A tryptophan was the only aromatic residue in the binding site of the target, a BMC domain-containing protein from Neisseriales. It lay on a strand, in a hydrophobic patch formed by a sheet and a neighboring helix and bordered by charged residues.

Target sequence: MINALGLLEVRGLATAIEAADAMLKSANVRLLRQWRTDPGMISLVVEGDLAACRAALDAGAAAALRLGEVVSRCEIGRPDPDTETLVDAMLRPPETAAAPAAGLDEAAVLARIAAEPGGMSLVDLQTVFPFVGLNRGWLQAQCRAGTLQRRRGRYFRAGGKP

Starting minibinder, 79 residues: SPEEEAKAEDLSKRAHFLLKLLRIFLREKEDDDSPKVERLRREGVEAKEIYKAAKAAKSIKALKKLYKRVVSIIQQLLQ

Structure prediction before any mutation:
């Protein structure tokens, strides 16, 4: 049951991080997902009531303009039923609905990250492991536990030193 | 009329949002070279161009048709 959605598209990862932070601090919304839509462009989607989404977009756009470019913004009211089903499948992070599904092979995820010298983003990992409930919450827990390190939205295997 | 322009703007925002979702699905399948996915990529490029024209014209009829087309493309990618 989605009340309203806000979408902010910006150029550059650093700009997107600043915009997302401003959106979440400035209005009663939650970030459903961020993802690349084109090379160099990041889309941020938040959920809340329509007024909250508009306030979040205002704050996020203002923050983004201090660092870079805002490509587009928009809000929509309650999605149509069939569209809501598609959005729920894509935008709701598994962590808000349930713990990681049975079958998450944590060792395989960590090994895959370790094999990538440039690190992996949440989107990269969800692409490789699409059905295992991989979400930001699990990654953050790994960072708190010291098994991963996060830099600029990418995750690296920690403990490359003995 | 103001009512028709508001409806067209709402439909264009909804279609634009769906086009963003479509790009995510297509990017997740970027290594898939099957004929079905290649067709859906081309349909996605065409849909974006149709969207630009329909938005500029503020055509409710064209935006509704585009919206249904994008839903269909996404549904086929999910199959």

All structures and binding outcomes described here were computed, and none was measured experimentally.

In the starting model, binder helix 1 lay across the sheet, with its L21 and I24 against that tryptophan, target W35. Binder helix 3 met target D80, T83 and L86. Each design was made by mutating the template, meaning the best binder up to that point.

## Design 1: K20S and L78F

In terms of predicted binding, K20S with L78F left the binder on par with the template. In helix 1, K20 had rested on target L7 and formed a salt bridge with target E9, whereas the short serine only grazed L7. In helix 3, L78 had brushed target L86, while phenylalanine lay against target A89 and M90. A loss may have offset a gain, or both may have mattered little. Neither mutation was kept.

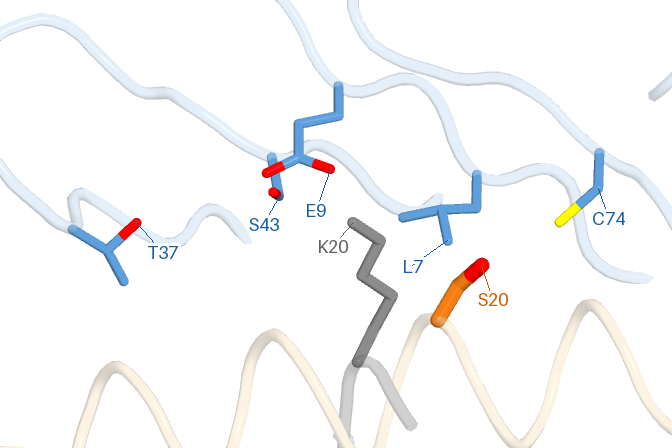
K20S is shown near target L7, E9 and C74, with the old side chain gray, the new one orange and target residues blue. Here and below, any dashes link polar atoms that lie close in one sampled model; some don't hold up in repeat predictions, and the text doesn't count them.

## Design 2: K13R and L78F

When introduced together, K13R and L78F had no appreciable effect on modelled binding, and the template stood. Arginine preserved the salt bridge from helix 1 to target E75, and F78 again reached target A89 and M90. Beside so conservative a partner mutation, the added bulk at position 78 appeared to offer little.

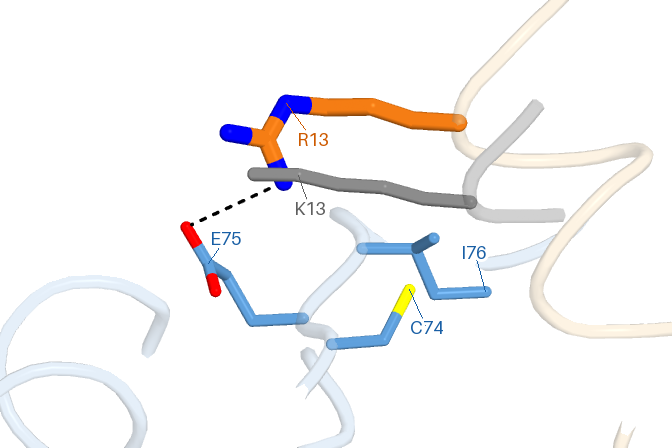
K13R is shown beside target C74, E75 and I76.

## Design 3: R27K

With R27K, the predicted affinity rose, and this design became the template. R27, late in helix 1, had placed its positive charge near target R36, whereas lysine settled against target T37. Because both side chains are positive, the gain probably came from moving the charge away from a repelling neighbor.

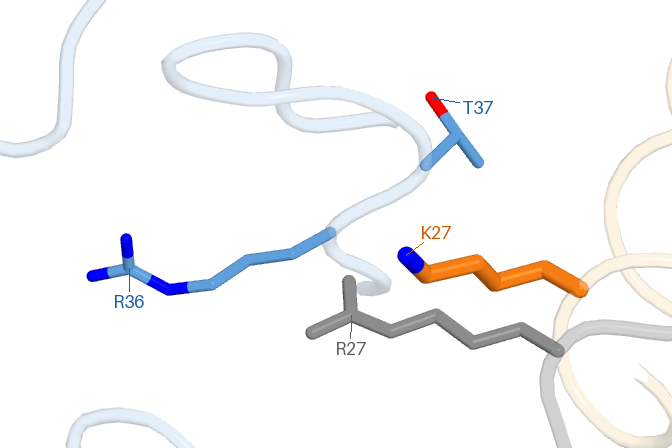
R27K is shown with target R36 and T37.

## Design 4: K13M and F17I

Applied together, K13M and F17I were predicted to be detrimental and were dropped. K13 had paired with target E75, and F17, midway along helix 1, had covered target L5, L7, C74 and I76. The variant could not be placed reliably on the target. Losing the charge, the ring or both could have been responsible.

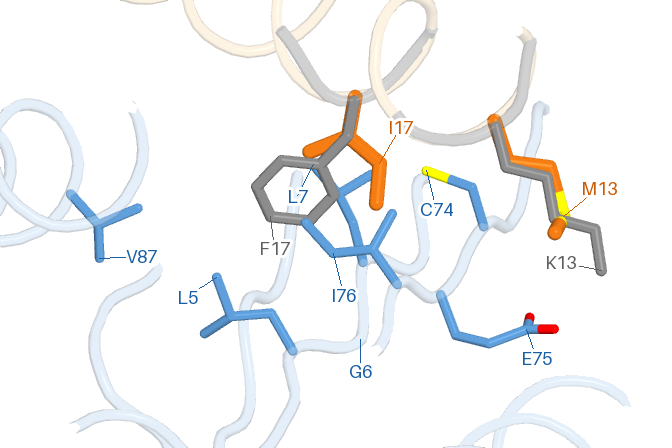
F17I and K13M are overlaid on the earlier pose, near target L5, L7, E75 and I76.

## Design 5: I74F

In modelled binding, I74F made the binder inferior to the template. Isoleucine in helix 3 had contacted target L86, but phenylalanine met target M90. Despite new contacts elsewhere, binder L18 left target T83 and binder V71 left target D82, suggesting that the larger ring disturbed the seating of the helices.

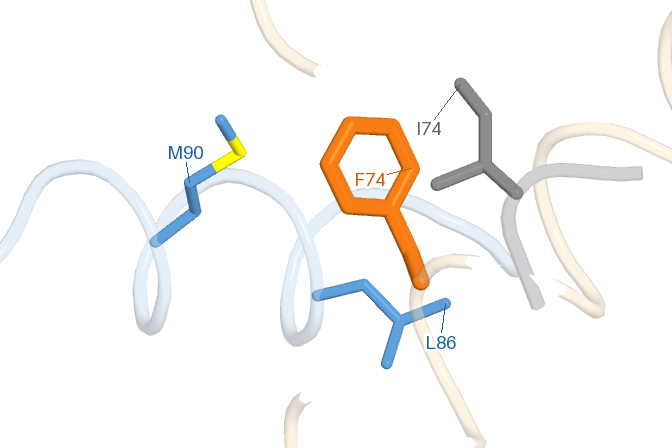
I74F is shown with target L86 and M90.

## Design 6: K20Q and E28N

Once introduced, K20Q and E28N impaired predicted binding. Helix 1 lost the salt bridges from K20 to target E9 and from E28 to target R33, and the neutral amides made only glancing contacts. Lost charge pairing was a plausible cause, although the share of each mutation was unknown.

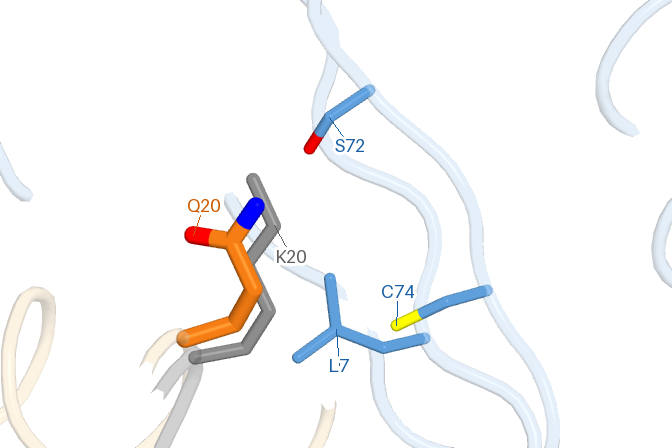
K20Q is shown near target L7, S72 and C74, with the old binder overlaid on the new pose.

## Design 7: F17I and E28V

With F17I and E28V, the expected affinity fell sharply, and no dependable binding arrangement emerged. The pair removed both the ring lying on the target's sheet and the carboxylate paired with target R33. Both replacements were also β-branched, a shape that helices accommodate less readily, so several causes were possible.

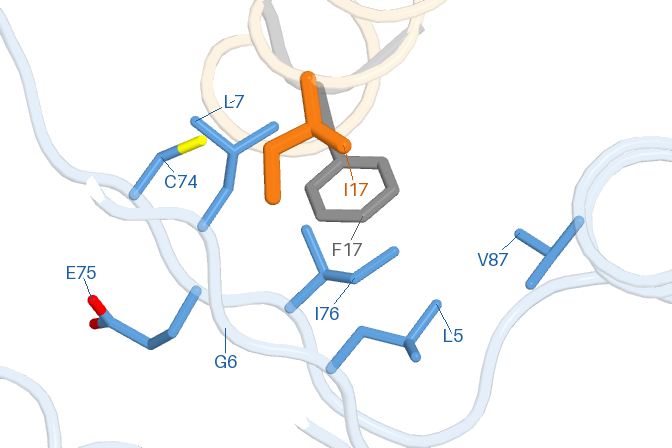
F17I is overlaid on the earlier pose, among target L5, L7, C74 and I76.

## Design 8: L21F

Applied alone, L21F was predicted to harm binding. Leucine in helix 1 had sat against target M90, but the variant's position on the target was uncertain. Since both residues are hydrophobic, the size or shape of the ring was the likely difficulty.

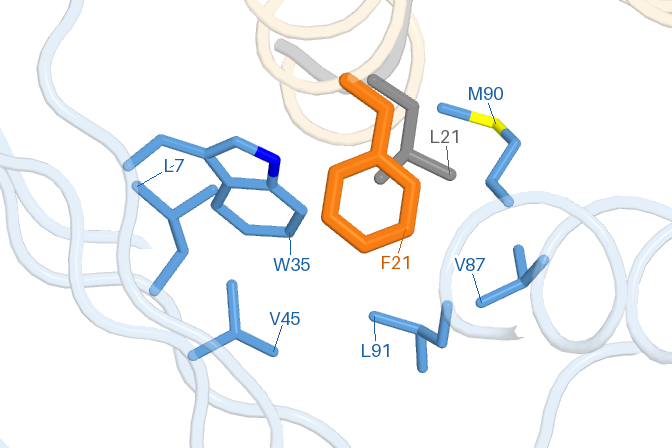
L21F is shown with target W35, V87, M90 and L91.

## Design 9: F17W

As a binding partner, the F17W variant was computed to be inferior to the template. Tryptophan retained the contacts with target L5, L7, C74 and I76 and added target V45 and E75. These contacts did not explain the decline, though the larger indole may have fitted less comfortably.

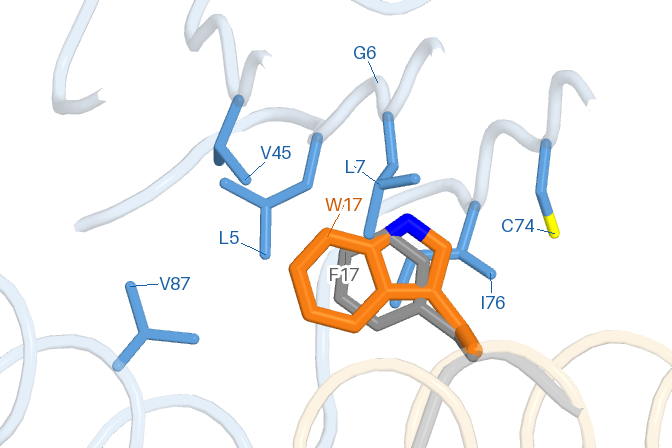
F17W is shown among target L5, L7, V45 and I76, with the old binder overlaid on the new pose.

## Design 10: Q75R

When introduced into helix 3, Q75R had little effect on predicted binding and was not retained. Glutamine had skimmed target L86, whereas arginine formed a salt bridge with target D82. Meanwhile, binder L78 lost contact with target A89, which may have cancelled any benefit.

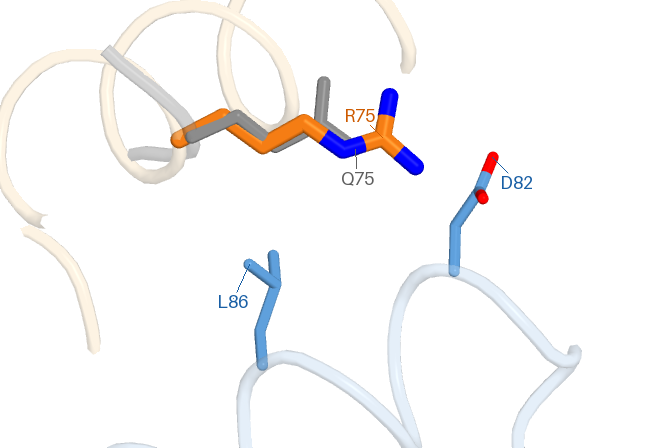
Q75R is shown beside target D82 and L86.

## Design 11: Y67R

With Y67R, the predicted affinity rose greatly, and the mutation entered the template. Tyrosine in helix 3 had hydrogen-bonded to target D80 and T83. Arginine instead formed salt bridges with target D80 and D82, and its positive guanidinium group presumably suited this acidic edge better than a neutral hydroxyl. The binder also shifted, bringing its K13 against target C74 and the backbone of target E75.

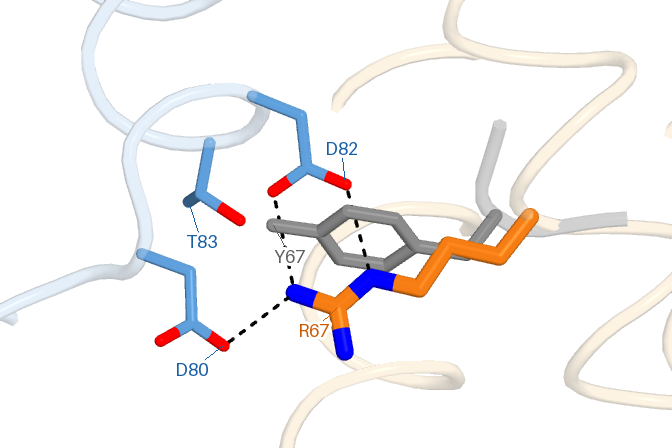
Y67R is shown near target D80, D82 and T83, with the old binder overlaid on the new pose.

## Design 12: K20A and F25A

Applied jointly to helix 1, K20A and F25A were predicted to be beneficial, and both were carried forward. A20 still touched target L7 but lacked lysine's hydrogen bond to target S72. F25 had leaned on target L86, A89 and M90, whereas A25 scarcely reached M90. The binder moved, so that its H16 engaged target S72 and C74, and its F17 exchanged target G6 and C74 for V45. Smaller side chains may have let the helix settle better, but neither mutation was tested alone.

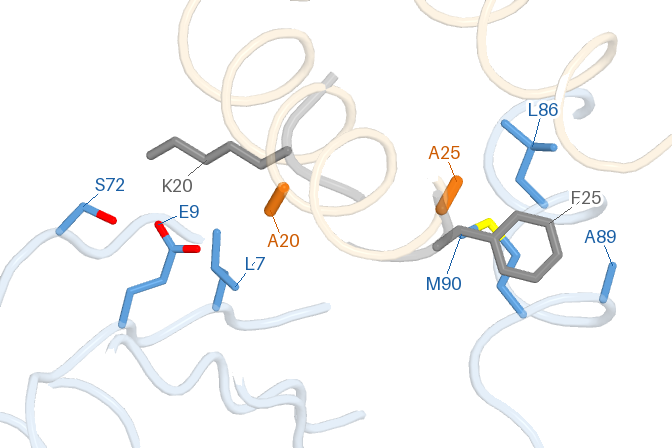
K20A and F25A are shown with target L7, S72, L86, A89 and M90.

## Design 13: K29N

In computed binding, K29N left the binder level with the template, which was retained. K29, at the end of helix 1, had made no lasting target contact. Asparagine hydrogen-bonded to target R150, outside the main site, where a polar contact apparently added little.

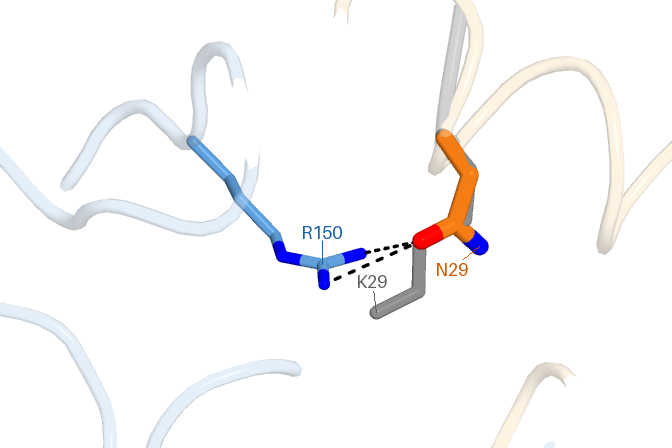
K29N is shown near target R150, with the old binder overlaid on the new pose.

## Design 14: H16E

When placed in helix 1, H16E impaired modelled binding. Histidine had hydrogen-bonded to target S72 and rested on target C74, while glutamate only brushed target L7 and C74. The lost contacts probably mattered, and a negative charge near target E9 may have added a penalty.

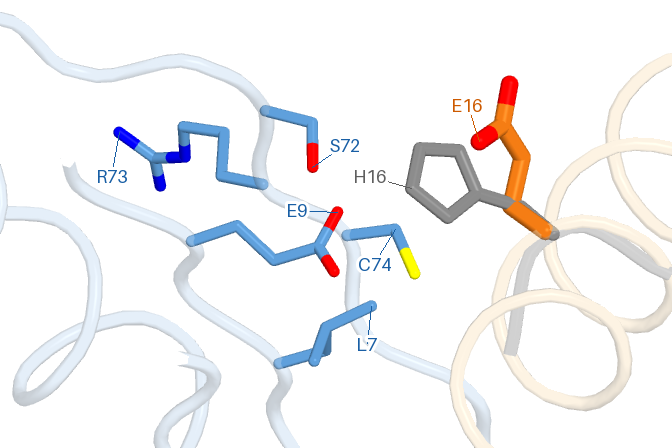
H16E is shown with target L7, E9, S72 and C74.

## Design 15: F17Q

With F17Q, the predicted affinity fell steeply, and the complex could no longer be modelled with confidence. F17 had nestled among target L5, L7, V45, I76, T83 and V87. A polar amide was presumably a poor substitute in this largely hydrophobic pocket.

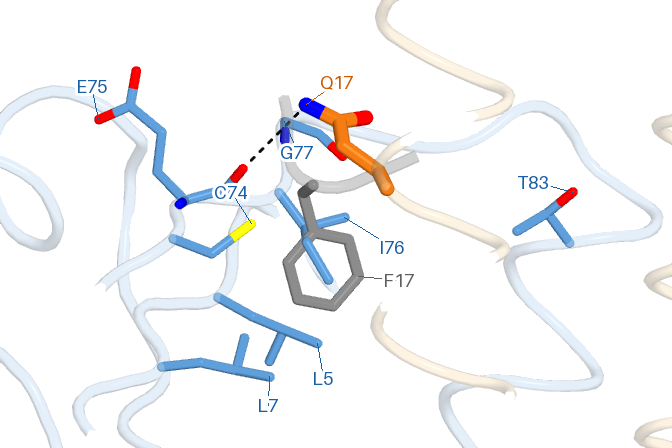
F17Q is shown among target L5, L7, I76 and T83.

## Design 16: L18F

Applied to helix 1, L18F was predicted to be highly detrimental. Phenylalanine contacted target T83, as leucine had, but binder F17 lost target T83 and V87, and binder R14 lost its salt bridge to target D80. The added bulk seemed to pry neighboring residues away from their partners.

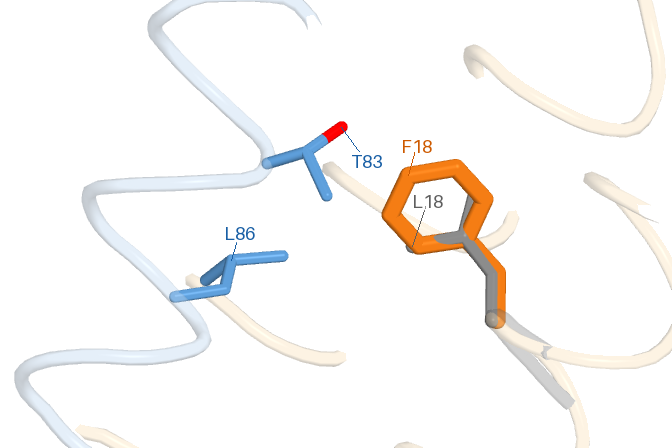
L18F is shown near target T83 and L86, with the old binder overlaid on the new pose.

## The resulting binder

The best design was design 12, carrying K20A, F25A, R27K and Y67R. It was predicted to bind far better than the starting minibinder, with a confidently modelled interface.

Final sequence: SPEEEAKAEDLSKRAHFLLALLRIALKEKEDDDSPKVERLRREGVEAKEIYKAAKAAKSIKALKKLRKRVVSIIQQLLQ

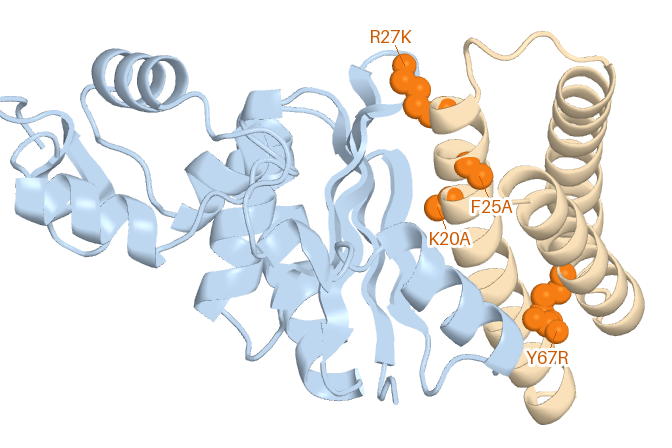
The whole final complex is shown with the target pale blue, the binder pale orange and side chains that differ from the start as orange spheres.

The predictions favored a hydrophobic center built on binder F17, with leucines at positions 18 and 21, I24 against target W35, and I74 against target L86 and M90. Around it they favored matched polar groups, above all arginine at binder position 67 beside target D80 and D82, along with histidine at 16 and lysine rather than arginine at 27. Binder K13, R14, R23 and E28 paired with target E75, D80, E9 and R33, respectively, although their separate contributions were not established.

The models preferred alanines at binder positions 20 and 25 when these came together. They disfavored larger aromatic side chains at 17, 18, 21 and 74, a polar amide at 17 and an acid at 16. For this target, a side chain that fitted its place appeared to matter more than one that touched more surface.